Designing an antibody Fv against a bacterial plasmid stabilization protein

The site on this bacterial plasmid stabilization protein posed a problem of mixed chemistry: a binder had to cover a small, largely nonpolar patch of β-strand while accommodating charges of both signs around its rim. All structures and outcomes here were predicted by computation, and none was tested at the bench.

Target sequence: MRLVITEKAEKDLAGLDRRTSQRIRDAFDVMITNVNMVDLKKLKGTRDRWRLRVGDYRVLLQIVGDEATVYALRVKHRKEAYK

Starting Fv: VH: QVQLQQSGADLVRPGASVKLSCTASGFTSTKYILHWVKQRPEQGLEWIGRIRLGDGTTKYAPKFQDKATLTADTSSNTAYLQLSSLTSEDTAVYYCGRGMDVDSWGQGTTLTVSS VL: DIVMTQSQKLMSTSVGDRVSITCKASQIVSNLVAWYQQKPGQSPKPLIYLAEYRNTGVPDRFTGSGSGTDFTLTINNVQSDDLADYFCLQVYSLPRTFGAGTKLELK

The predicted pose of the binder on its target:
């Protein structure tokens, strides 16, 4: 699977402290290599949206199987992700 | 950075077959999807099909089902488009691409079918 | 097959203008639309993916919008380097299908 981090998700990550940002990027590497090693949930009512949980953070993903691609759309703190 | 290098221009006679190539570099994985697209000035861009390099599985647009055959050699990271029973309608530029939305396409291969 | 319709085949503009190029899908395609720029003798250059996200190196004067069936590529402050053909593509289903293109030229 190919990972594409959008401009918005890169800005989200740049707004985090370095340790937190790196932890999330490491989780991306684990996800692409072995999806069973990450906390991944498909969002109900969507065709292809998923949520990756990394500590207190949630990564909104879009997964397009016919392109073998995972798009990281946004990175938000769990308190912000529901508001 | 992913780069796709396509084979050179070719001039062929009607009724022949041709095999065009697309070689990928800059990938860390050989498990990816390559798409093929035909472009003619008055017909625009037409999707031919795609191949998954990892297992060789293919899908074709219906109009190309009996014209095109997609194959791959994973050891050389190369995909092939074979076109059979060539006619003047097969004169076009042919592109390959990994994914259709983000990565740069190959430079294109011009095929000319002429008697 | 999903038909992608670009109703404007040719648009004339001036440097500094704002132009909007539209693309309509024959059915709902979510946000699974990309936009390409193509100049004569070159392969298509990816500009926008997932309807709204700029590809690496694409100037921020290029913006994409839309979801469902109606999609727009907007070019603010048109430059002479932006004179090209522009195509939409749906990646919602197979076969992949392209719009017929919109040519942007100087007045």
């Amino acid at each position: 699977m190919r990972l594409v981090i959008t401009e918005k998700a890169e800005k989200d990550l740049a707004g985090l402290d370095r340790r937190t940002s790196q932890r999330i990027r490491d989780a991306f590497d684990v996800m692409i290599t072995n999806v069973n090693m990450v906390d991944l949930k498909k969002l109900k009512g969507t065709r292809d949206r998923w949520r990756l949980r990394v500590g207190d953070y949630r990564v909104l993903l879009q997964i397009v199987g016919d392109e073998a691609t995972v798009y990281a759309l946004r990175v938000k703190h769990r308190k912000e992700a529901y508001k | 950075q992913v780069q796709l290098q396509q084979s050179g221009a070719d001039l062929v006679r009607p009724g022949a077959s041709v095999k065009l190539s697309c070689t990928a570099s800059g990938f860390t994985s050989t498990k990816y999807i390559l798409h093929w697209v035909k472009q003619r000035p008055e017909q625009g861009l037409e999707w031919i099909g795609r191949i998954r390099l990892g297992d060789g599985t293919t899908k074709y647009a219906p109009k190309f089902q009996d014209k095109a055959t997609l194959t791959a050699d994973t050891s050389s990271n190369t995909a092939y488009l074979q076109l059979s029973s060539l006619t003047s309608e097969d004169t076009a530029v042919y592109y390959c691409g990994r994914g259709m939305d983000v990565d740069s396409w190959g430079q294109g291969t011009t095929l000319t079918v002429s008697s | 097959d999903i038909v992608m319709t670009q109703s404007q085949k040719l648009m004339s503009t001036s440097v500094g203008d704002r132009v909007s190029i539209t693309c309509k899908a024959s059915q709902i395609v979510s946000n699974l639309v990309a936009w390409y720029q193509q100049k004569p003798g070159q392969s298509p250059k990816p500009l926008i993916y997932l309807a709204e996200y700029r590809n690496t190196g694409v100037p921020d004067r290029f913006t994409g919008s839309g979801s469902g069936t109606d999609f727009t590529l907007t070019i603010n402050n048109v430059q002479s380097d932006d004179l090209a053909d522009y195509f939409c593509l749906q990646v919602y289903s197979l076969p992949r299908t392209f719009g017929a293109g919109t040519k942007l030229e100087l007045k």

Numbering is sequential along each chain and follows no antibody scheme. Binder residues are marked HC (heavy chain) or LC (light chain), and unmarked residues are the target's.

At the start, LC Tyr49, LC Leu50 and LC Tyr53 together covered target Thr6, Lys8, Gln62, Tyr71 and Leu73. Salt bridges joined HC Asp101 to Arg2, LC Glu52 to Lys8, LC Arg54 to Glu7 and LC Arg96 to Glu67. Each variant was built on the best design so far, the template, and its changes were kept only if it outranked that template.

1. With HC Met100His, HC Val102Tyr, LC Asn31Tyr and LC Arg96Asn applied, binding was predicted to weaken greatly. In the template, the HC Met100 backbone and LC Arg96 held Glu67, while LC Asn31 hydrogen-bonded to Gln62. Removing the charge facing Glu67 may have hurt, but the variant could not be placed reliably enough to tell.

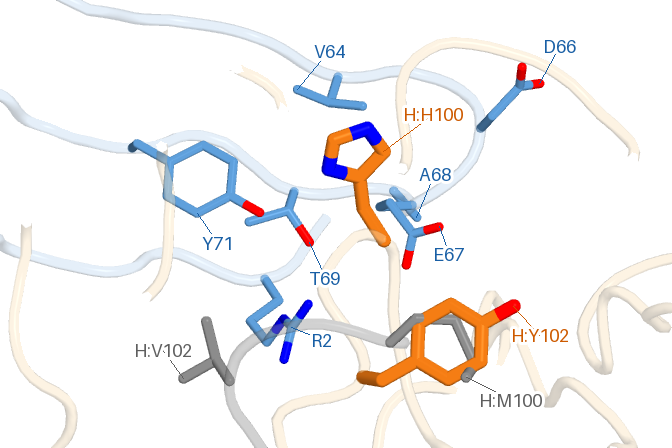
HC Met100His and HC Val102Tyr are overlaid on the template pose near Arg2, Glu67 and Tyr71, with old side chains gray, new ones orange and target residues blue. Here and below, any dashes link polar atoms that lie close in one sampled model; the description keeps to bonds found in a majority of the models.

2. The variant carrying HC Gly99Asn, LC Leu50Glu, LC Glu52Asp and LC Tyr53Phe was expected to be far less able to bind. No dependable pose emerged. A carboxylate would plausibly be costly to bury where leucine had lain against Gln62 and Tyr71, and the shorter aspartate might not reach Lys8.

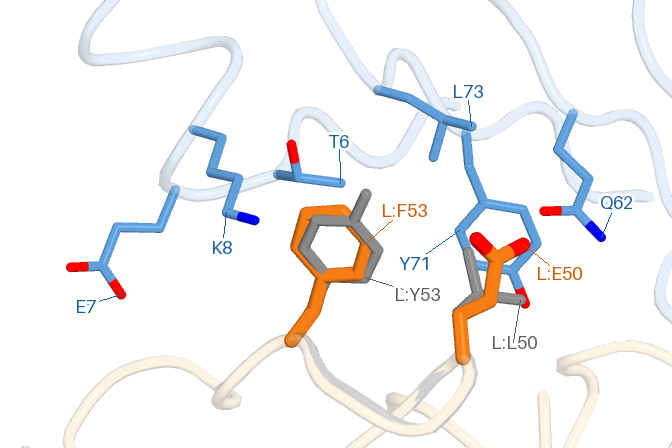
LC Leu50Glu and LC Tyr53Phe are overlaid on the template pose near Lys8, Gln62 and Tyr71.

3. Swapping in HC Val102Ile and LC Tyr49His gave a much weaker predicted binder. At LC 49, a framework position, histidine kept the contact with Tyr71 but lost Thr6, suggesting that the smaller ring could not span both. HC Ile102 gave up a marginal contact with Arg2, and LC Leu50 came off Gln62.

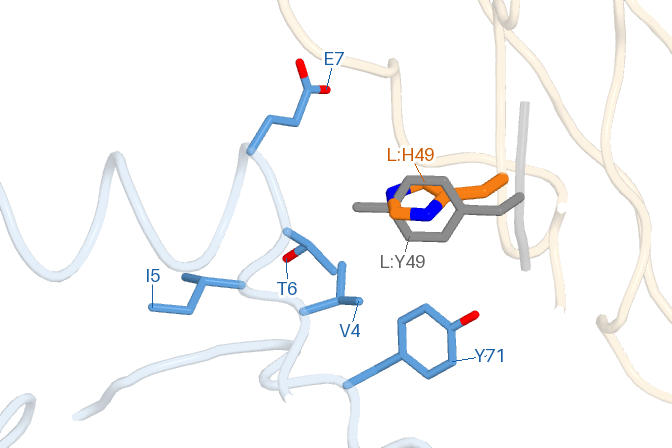
LC Tyr49His is shown with Val4, Thr6 and Tyr71.

4. Once HC Ile33Leu, LC Asn31Arg, LC Tyr49Arg and LC Arg54Lys were introduced, modelled binding fell sharply. The original residues had engaged Glu67, Ala68, Gln62, Thr6, Tyr71 and Glu7, so much of the interface was altered at once. Without a trustworthy structure, the new contacts remained unknown.

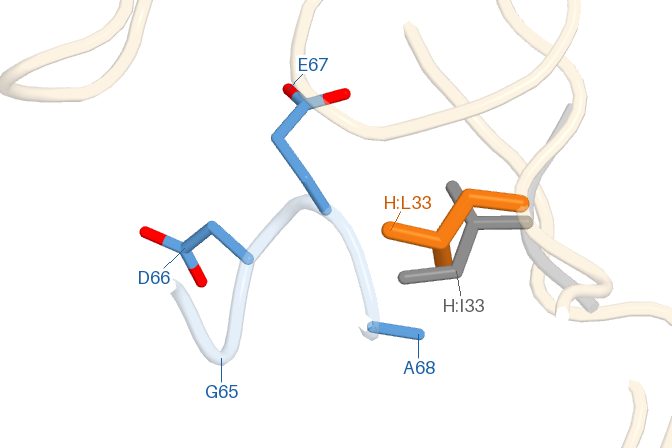
HC Ile33Leu is overlaid on the template pose beside Glu67 and Ala68.

5. The combination of LC Leu32Asp, LC Tyr53Leu, LC Arg54Phe and LC Arg96Gln was predicted to leave the Fv much less able to bind. Its placement was uncertain. Both arginines had formed salt bridges, to Glu7 and Glu67, which neutral replacements could not reproduce, and the new aspartate replaced a leucine lying near the acidic Asp48.

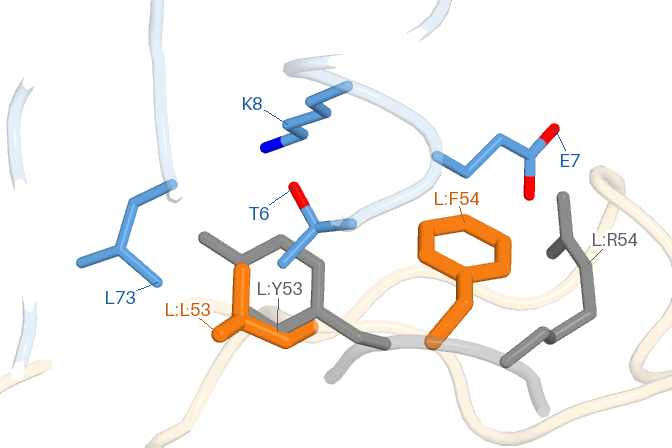
LC Tyr53Leu and LC Arg54Phe are shown with Thr6, Glu7, Lys8 and Leu73.

6. Putting in HC Gly99Leu, HC Met100Phe, LC Leu50Val and LC Tyr53Leu produced a far weaker binder in the model, with no well-defined pose. The light-chain changes shrank side chains covering Tyr71 and Leu73, while the heavy-chain changes added bulk near Glu67. Either could have contributed.

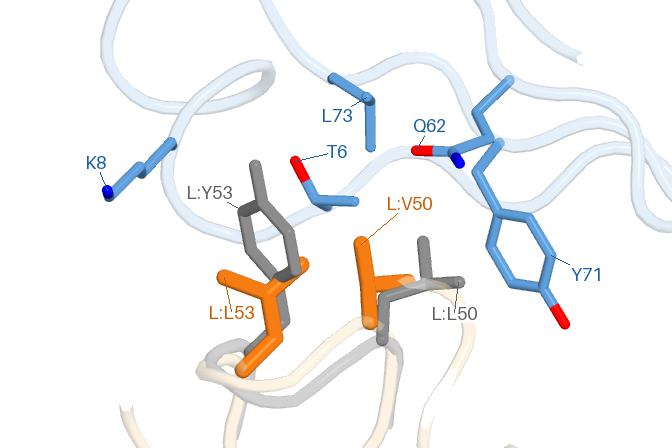
LC Leu50Val and LC Tyr53Leu are shown with Gln62, Tyr71 and Leu73.

7. When HC Asp103Gly, LC Tyr49Leu, LC Tyr92Phe and LC Arg96Tyr were applied, computed binding weakened greatly. LC Leu49 reached Tyr71 but missed Thr6, and LC Tyr96 offered Glu67 a hydrogen bond in place of a salt bridge. These seemed the likelier costs, since LC Phe92 preserved the contacts with Arg47 and HC 103 had no lasting contact before or after.

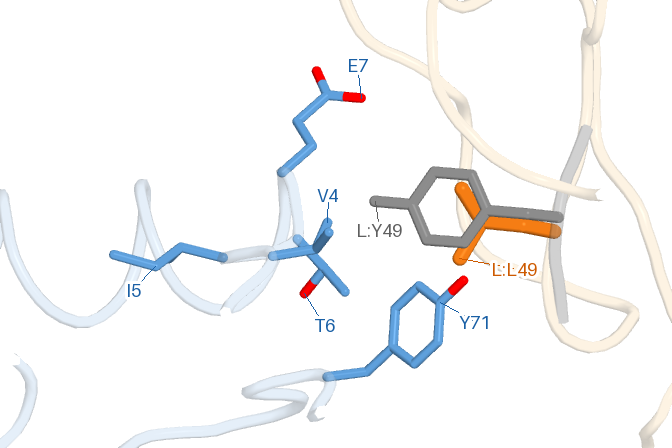
LC Tyr49Leu is shown with Val4, Thr6 and Tyr71.

8. The variant with HC Gly99Leu and HC Met100Leu was predicted to be better able to bind. The backbone hydrogen bond from HC 100 moved from Glu67 to Tyr71, and neighbouring HC Arg98 gained hydrogen bonds to Thr69 and the Glu67 backbone. HC Asp101 lost its hydrogen bond to Tyr71 but escaped the like charge of Glu67. Because HC Leu99 only grazed Glu67, the benefit probably came from a resettling of CDR-H3. Both leucines passed into the template.

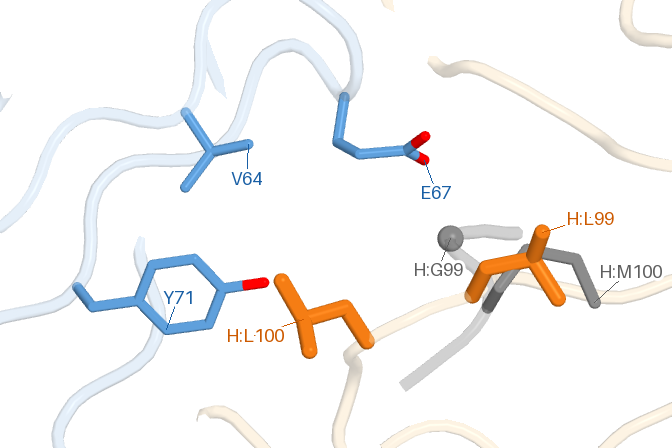
HC Gly99Leu and HC Met100Leu are shown near Val64, Glu67 and Tyr71, with the earlier binder overlaid on the variant's pose.

9. Swapping in HC Val102Ser, LC Ser30Asp, LC Leu32Tyr and LC Leu94Arg gave a stronger predicted binder. Two previously idle positions formed salt bridges: LC Arg94 with Asp66, and LC Asp30 with Arg49, despite the like charge of nearby Asp48. LC Tyr32 kept the packing on Val64, extended it to Arg47 and Asp48, and hydrogen-bonded to Asp48, as suits a ring with a polar tip. HC Ser102 made no stable contact. Elsewhere, HC Arg98 gained a salt bridge to Glu67 and HC Asp101 regained Tyr71, while HC Leu100 lost its backbone hydrogen bond and HC Asp103 a salt bridge to Arg2. All four changes joined the template, their separate contributions unresolved.

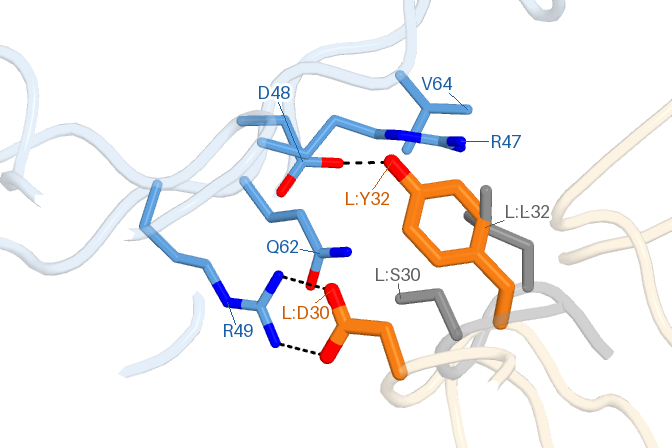
LC Leu32Tyr and LC Ser30Asp are shown with Arg47, Asp48, Arg49 and Val64.

10. With LC Asp30Thr and LC Leu50Arg applied, binding was expected to weaken severely. The Fv found no convincing position. Threonine removed the charge paired with Arg49, while arginine put a long cation where leucine had fitted against Gln62 and Tyr71, probably a poor combination beside a basic residue.

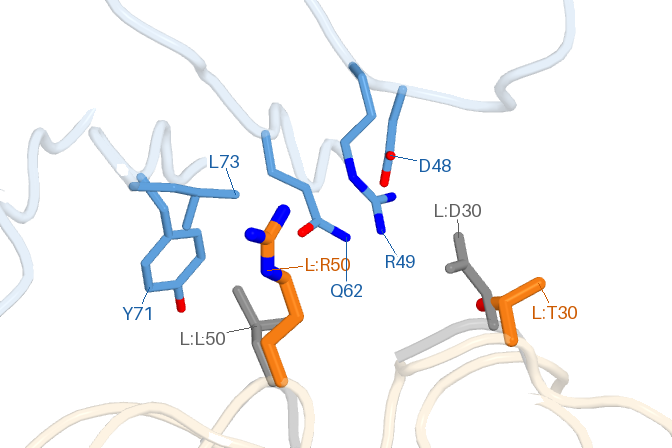
LC Leu50Arg and LC Asp30Thr are overlaid on the template pose near Arg49, Gln62 and Tyr71.

11. The variant bearing HC Arg52Ile, HC Asp101Leu, LC Leu50Lys and LC Tyr53Thr was modelled as far less able to bind, and its pose was unresolved. HC Arg52 had made no persistent contact, but HC Asp101 had held Arg2, Val4 and Tyr71. Losing that carboxylate while disturbing two CDR-L2 packing residues was a plausible cause.

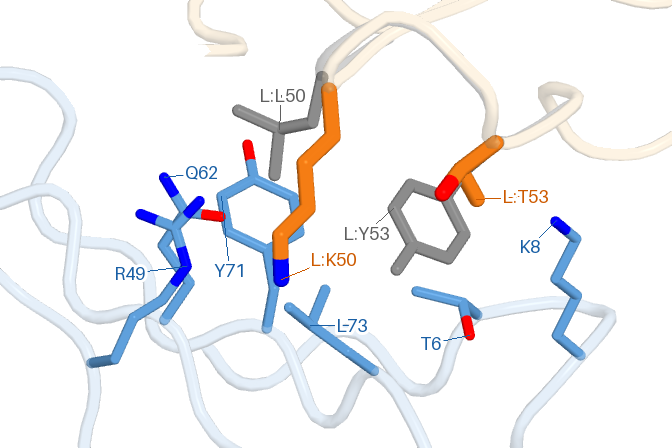
LC Leu50Lys and LC Tyr53Thr are overlaid on the template pose near Lys8, Tyr71 and Leu73.

12. Substituting LC Tyr49Leu and LC Glu52Tyr made for a much weaker computed binder. Leucine lost Thr6 and only brushed Val4 and Tyr71, while the new tyrosine offered nothing in place of the salt bridge to Lys8. CDR-H3 gained some contacts and lost others, including the bridge from HC Arg98 to Glu67.

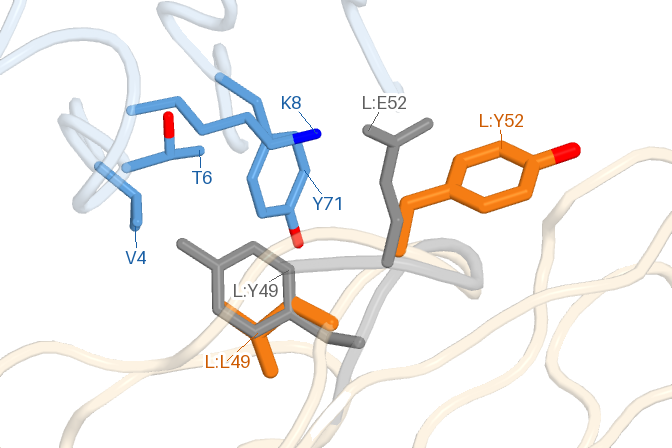
LC Tyr49Leu and LC Glu52Tyr are shown with Val4, Thr6, Lys8 and Tyr71.

13. When HC Leu100Ile, LC Tyr49Ile, LC Leu50Tyr and LC Tyr92Phe were introduced, predicted binding dropped steeply. Three of the replaced residues had surrounded Tyr71. Their successors were still largely hydrophobic, hinting that shape mattered there, although no reliable complex was available to support this.

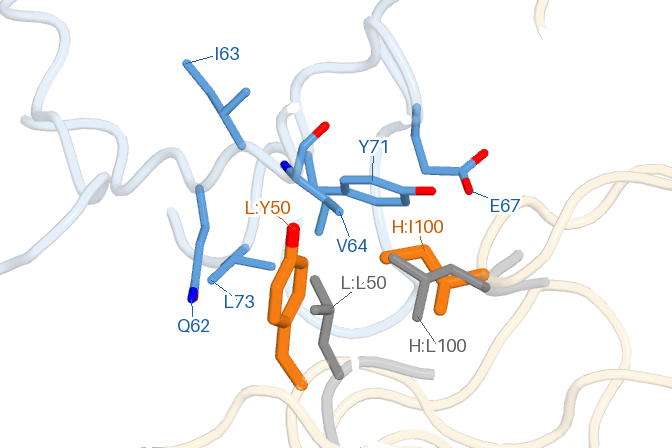
LC Leu50Tyr and HC Leu100Ile are shown with Gln62, Val64 and Tyr71.

14. The pairing of LC Asn31Asp with LC Tyr49Arg was expected to leave the Fv far less able to bind. LC Asp31 kept the hydrogen bond to Gln62 and formed a salt bridge with Arg49, but LC Asp30 lost its own, so the bridge merely moved. LC Arg49 lay against Tyr71 without covering Thr6, and HC Arg98 lost its bridge to Glu67.

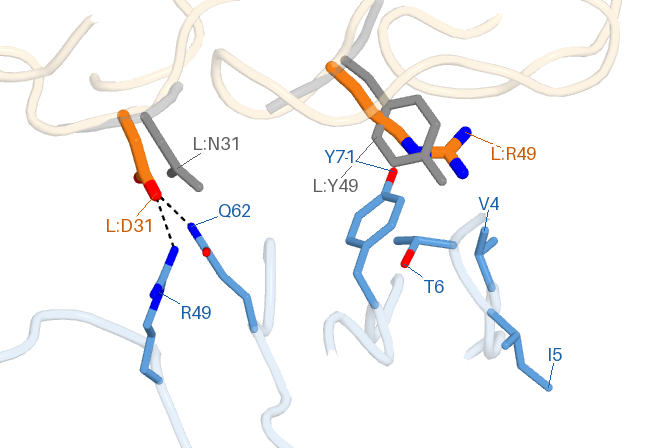
LC Tyr49Arg and LC Asn31Asp are shown with target Thr6, Arg49, Gln62 and Tyr71.

15. Swapping in LC Asp30Tyr and LC Tyr49Arg yielded a much weaker binder in the model. LC Tyr30 forfeited the salt bridge to target Arg49 and found no other partner. Arginine at LC 49 again missed Thr6, and scattered gains, such as a hydrogen bond from LC Tyr32 to Gln62, apparently did not compensate.

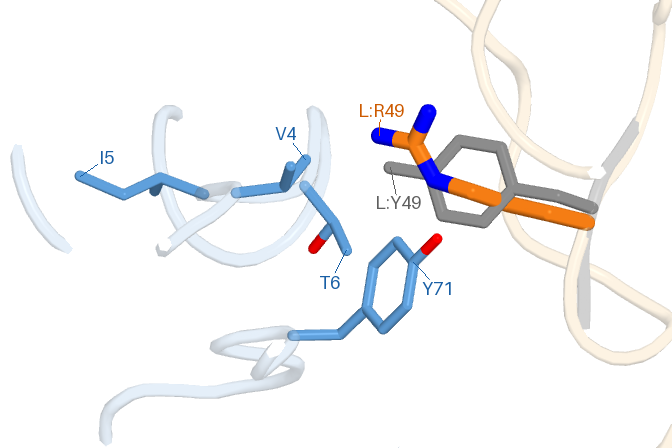
LC Tyr49Arg is shown with Val4, Ile5, Thr6 and Tyr71.

16. With LC Tyr53Asp and LC Tyr92Val applied, binding was predicted to weaken. Aspartate retained Thr6 but lost Lys8 and Leu73, and valine barely reached Arg47, losing the backbone hydrogen bond. LC Asp30 picked up a salt bridge to Arg47, which may have cushioned the loss of two rings.

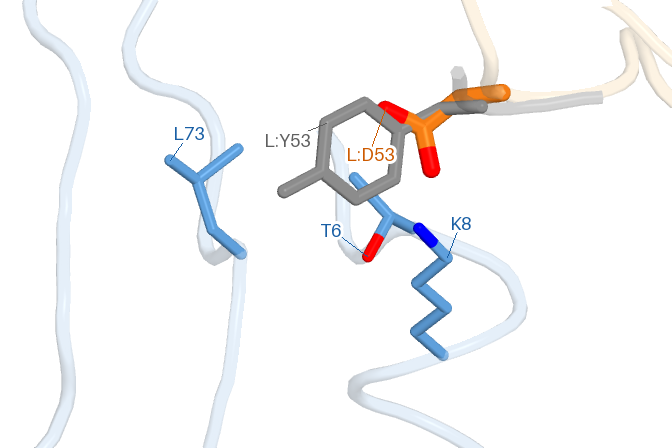
LC Tyr53Asp is shown with Thr6, Lys8 and Leu73.

17. The variant with HC Arg98Glu and LC Tyr53Thr was computed to be much less able to bind. Reversing the charge removed a likely repulsion from Arg2, but also the salt bridge and hydrogen bonds that had tied HC 98 to Glu67 and Thr69. LC Thr53 touched only Thr6, which LC Tyr49 in turn released.

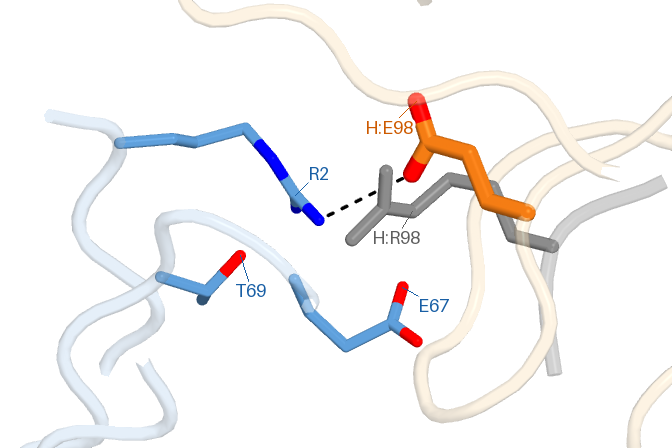
HC Arg98Glu is shown with Arg2, Glu67 and Thr69.

18. Putting in LC Glu52Arg and LC Tyr92His gave a weaker predicted binder. Arginine turned the salt bridge with Lys8 into a meeting of like charges, the more obvious liability. Histidine kept the backbone hydrogen bond to Arg47 and added another hydrogen bond, but lost the tyrosine's packing.

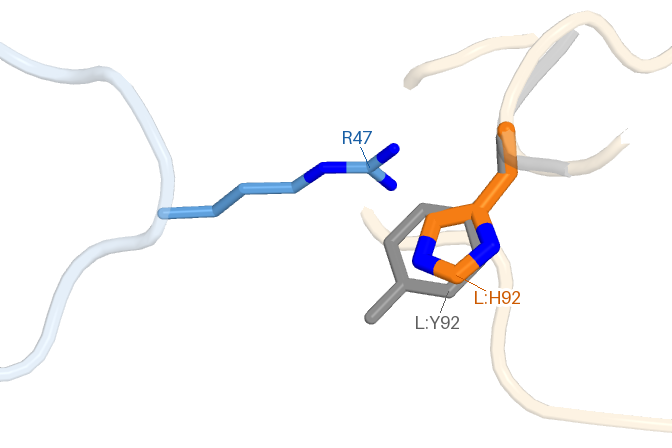
LC Tyr92His is shown with Arg47.

The best design overall was variant 9, predicted to bind far better than the starting Fv and with a confidently modelled interface. It carried HC Gly99Leu, HC Met100Leu, HC Val102Ser, LC Ser30Asp, LC Leu32Tyr and LC Leu94Arg.

Final Fv: VH: QVQLQQSGADLVRPGASVKLSCTASGFTSTKYILHWVKQRPEQGLEWIGRIRLGDGTTKYAPKFQDKATLTADTSSNTAYLQLSSLTSEDTAVYYCGRLLDSDSWGQGTTLTVSS VL: DIVMTQSQKLMSTSVGDRVSITCKASQIVDNYVAWYQQKPGQSPKPLIYLAEYRNTGVPDRFTGSGSGTDFTLTINNVQSDDLADYFCLQVYSRPRTFGAGTKLELK

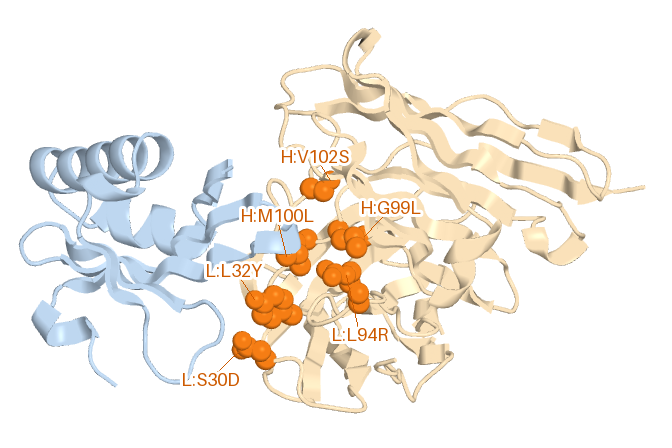
The whole final complex is shown with the target pale blue, the binder pale orange and side chains that differ from the start as orange spheres.

The predictions favored a binder that enclosed target Tyr71 with tyrosine at LC 49 and leucines at LC 50 and HC 100. Further tyrosines suited the flanks: LC 53 over Thr6, Lys8 and Leu73, LC 32 over Arg47, Asp48 and Val64, and LC 92 against Arg47. Around the rim they favored complementary charge, with acids at HC 101, LC 52 and LC 30 facing Arg2, Lys8 and Arg49, respectively. Arginines served at LC 54 for Glu7, at HC 98 for Glu67, and at LC 94 and LC 96, both of which finally paired with Asp66.

The predictions disfavored removing or reversing those charges, shrinking LC Tyr53, and replacing LC Tyr49 or LC Leu50. Every variant altered at either of those last two positions fared much worse, although no change was tried alone. What they rewarded was keeping that light-chain core intact while adjusting CDR-H3 and adding contacts at the edge of the site.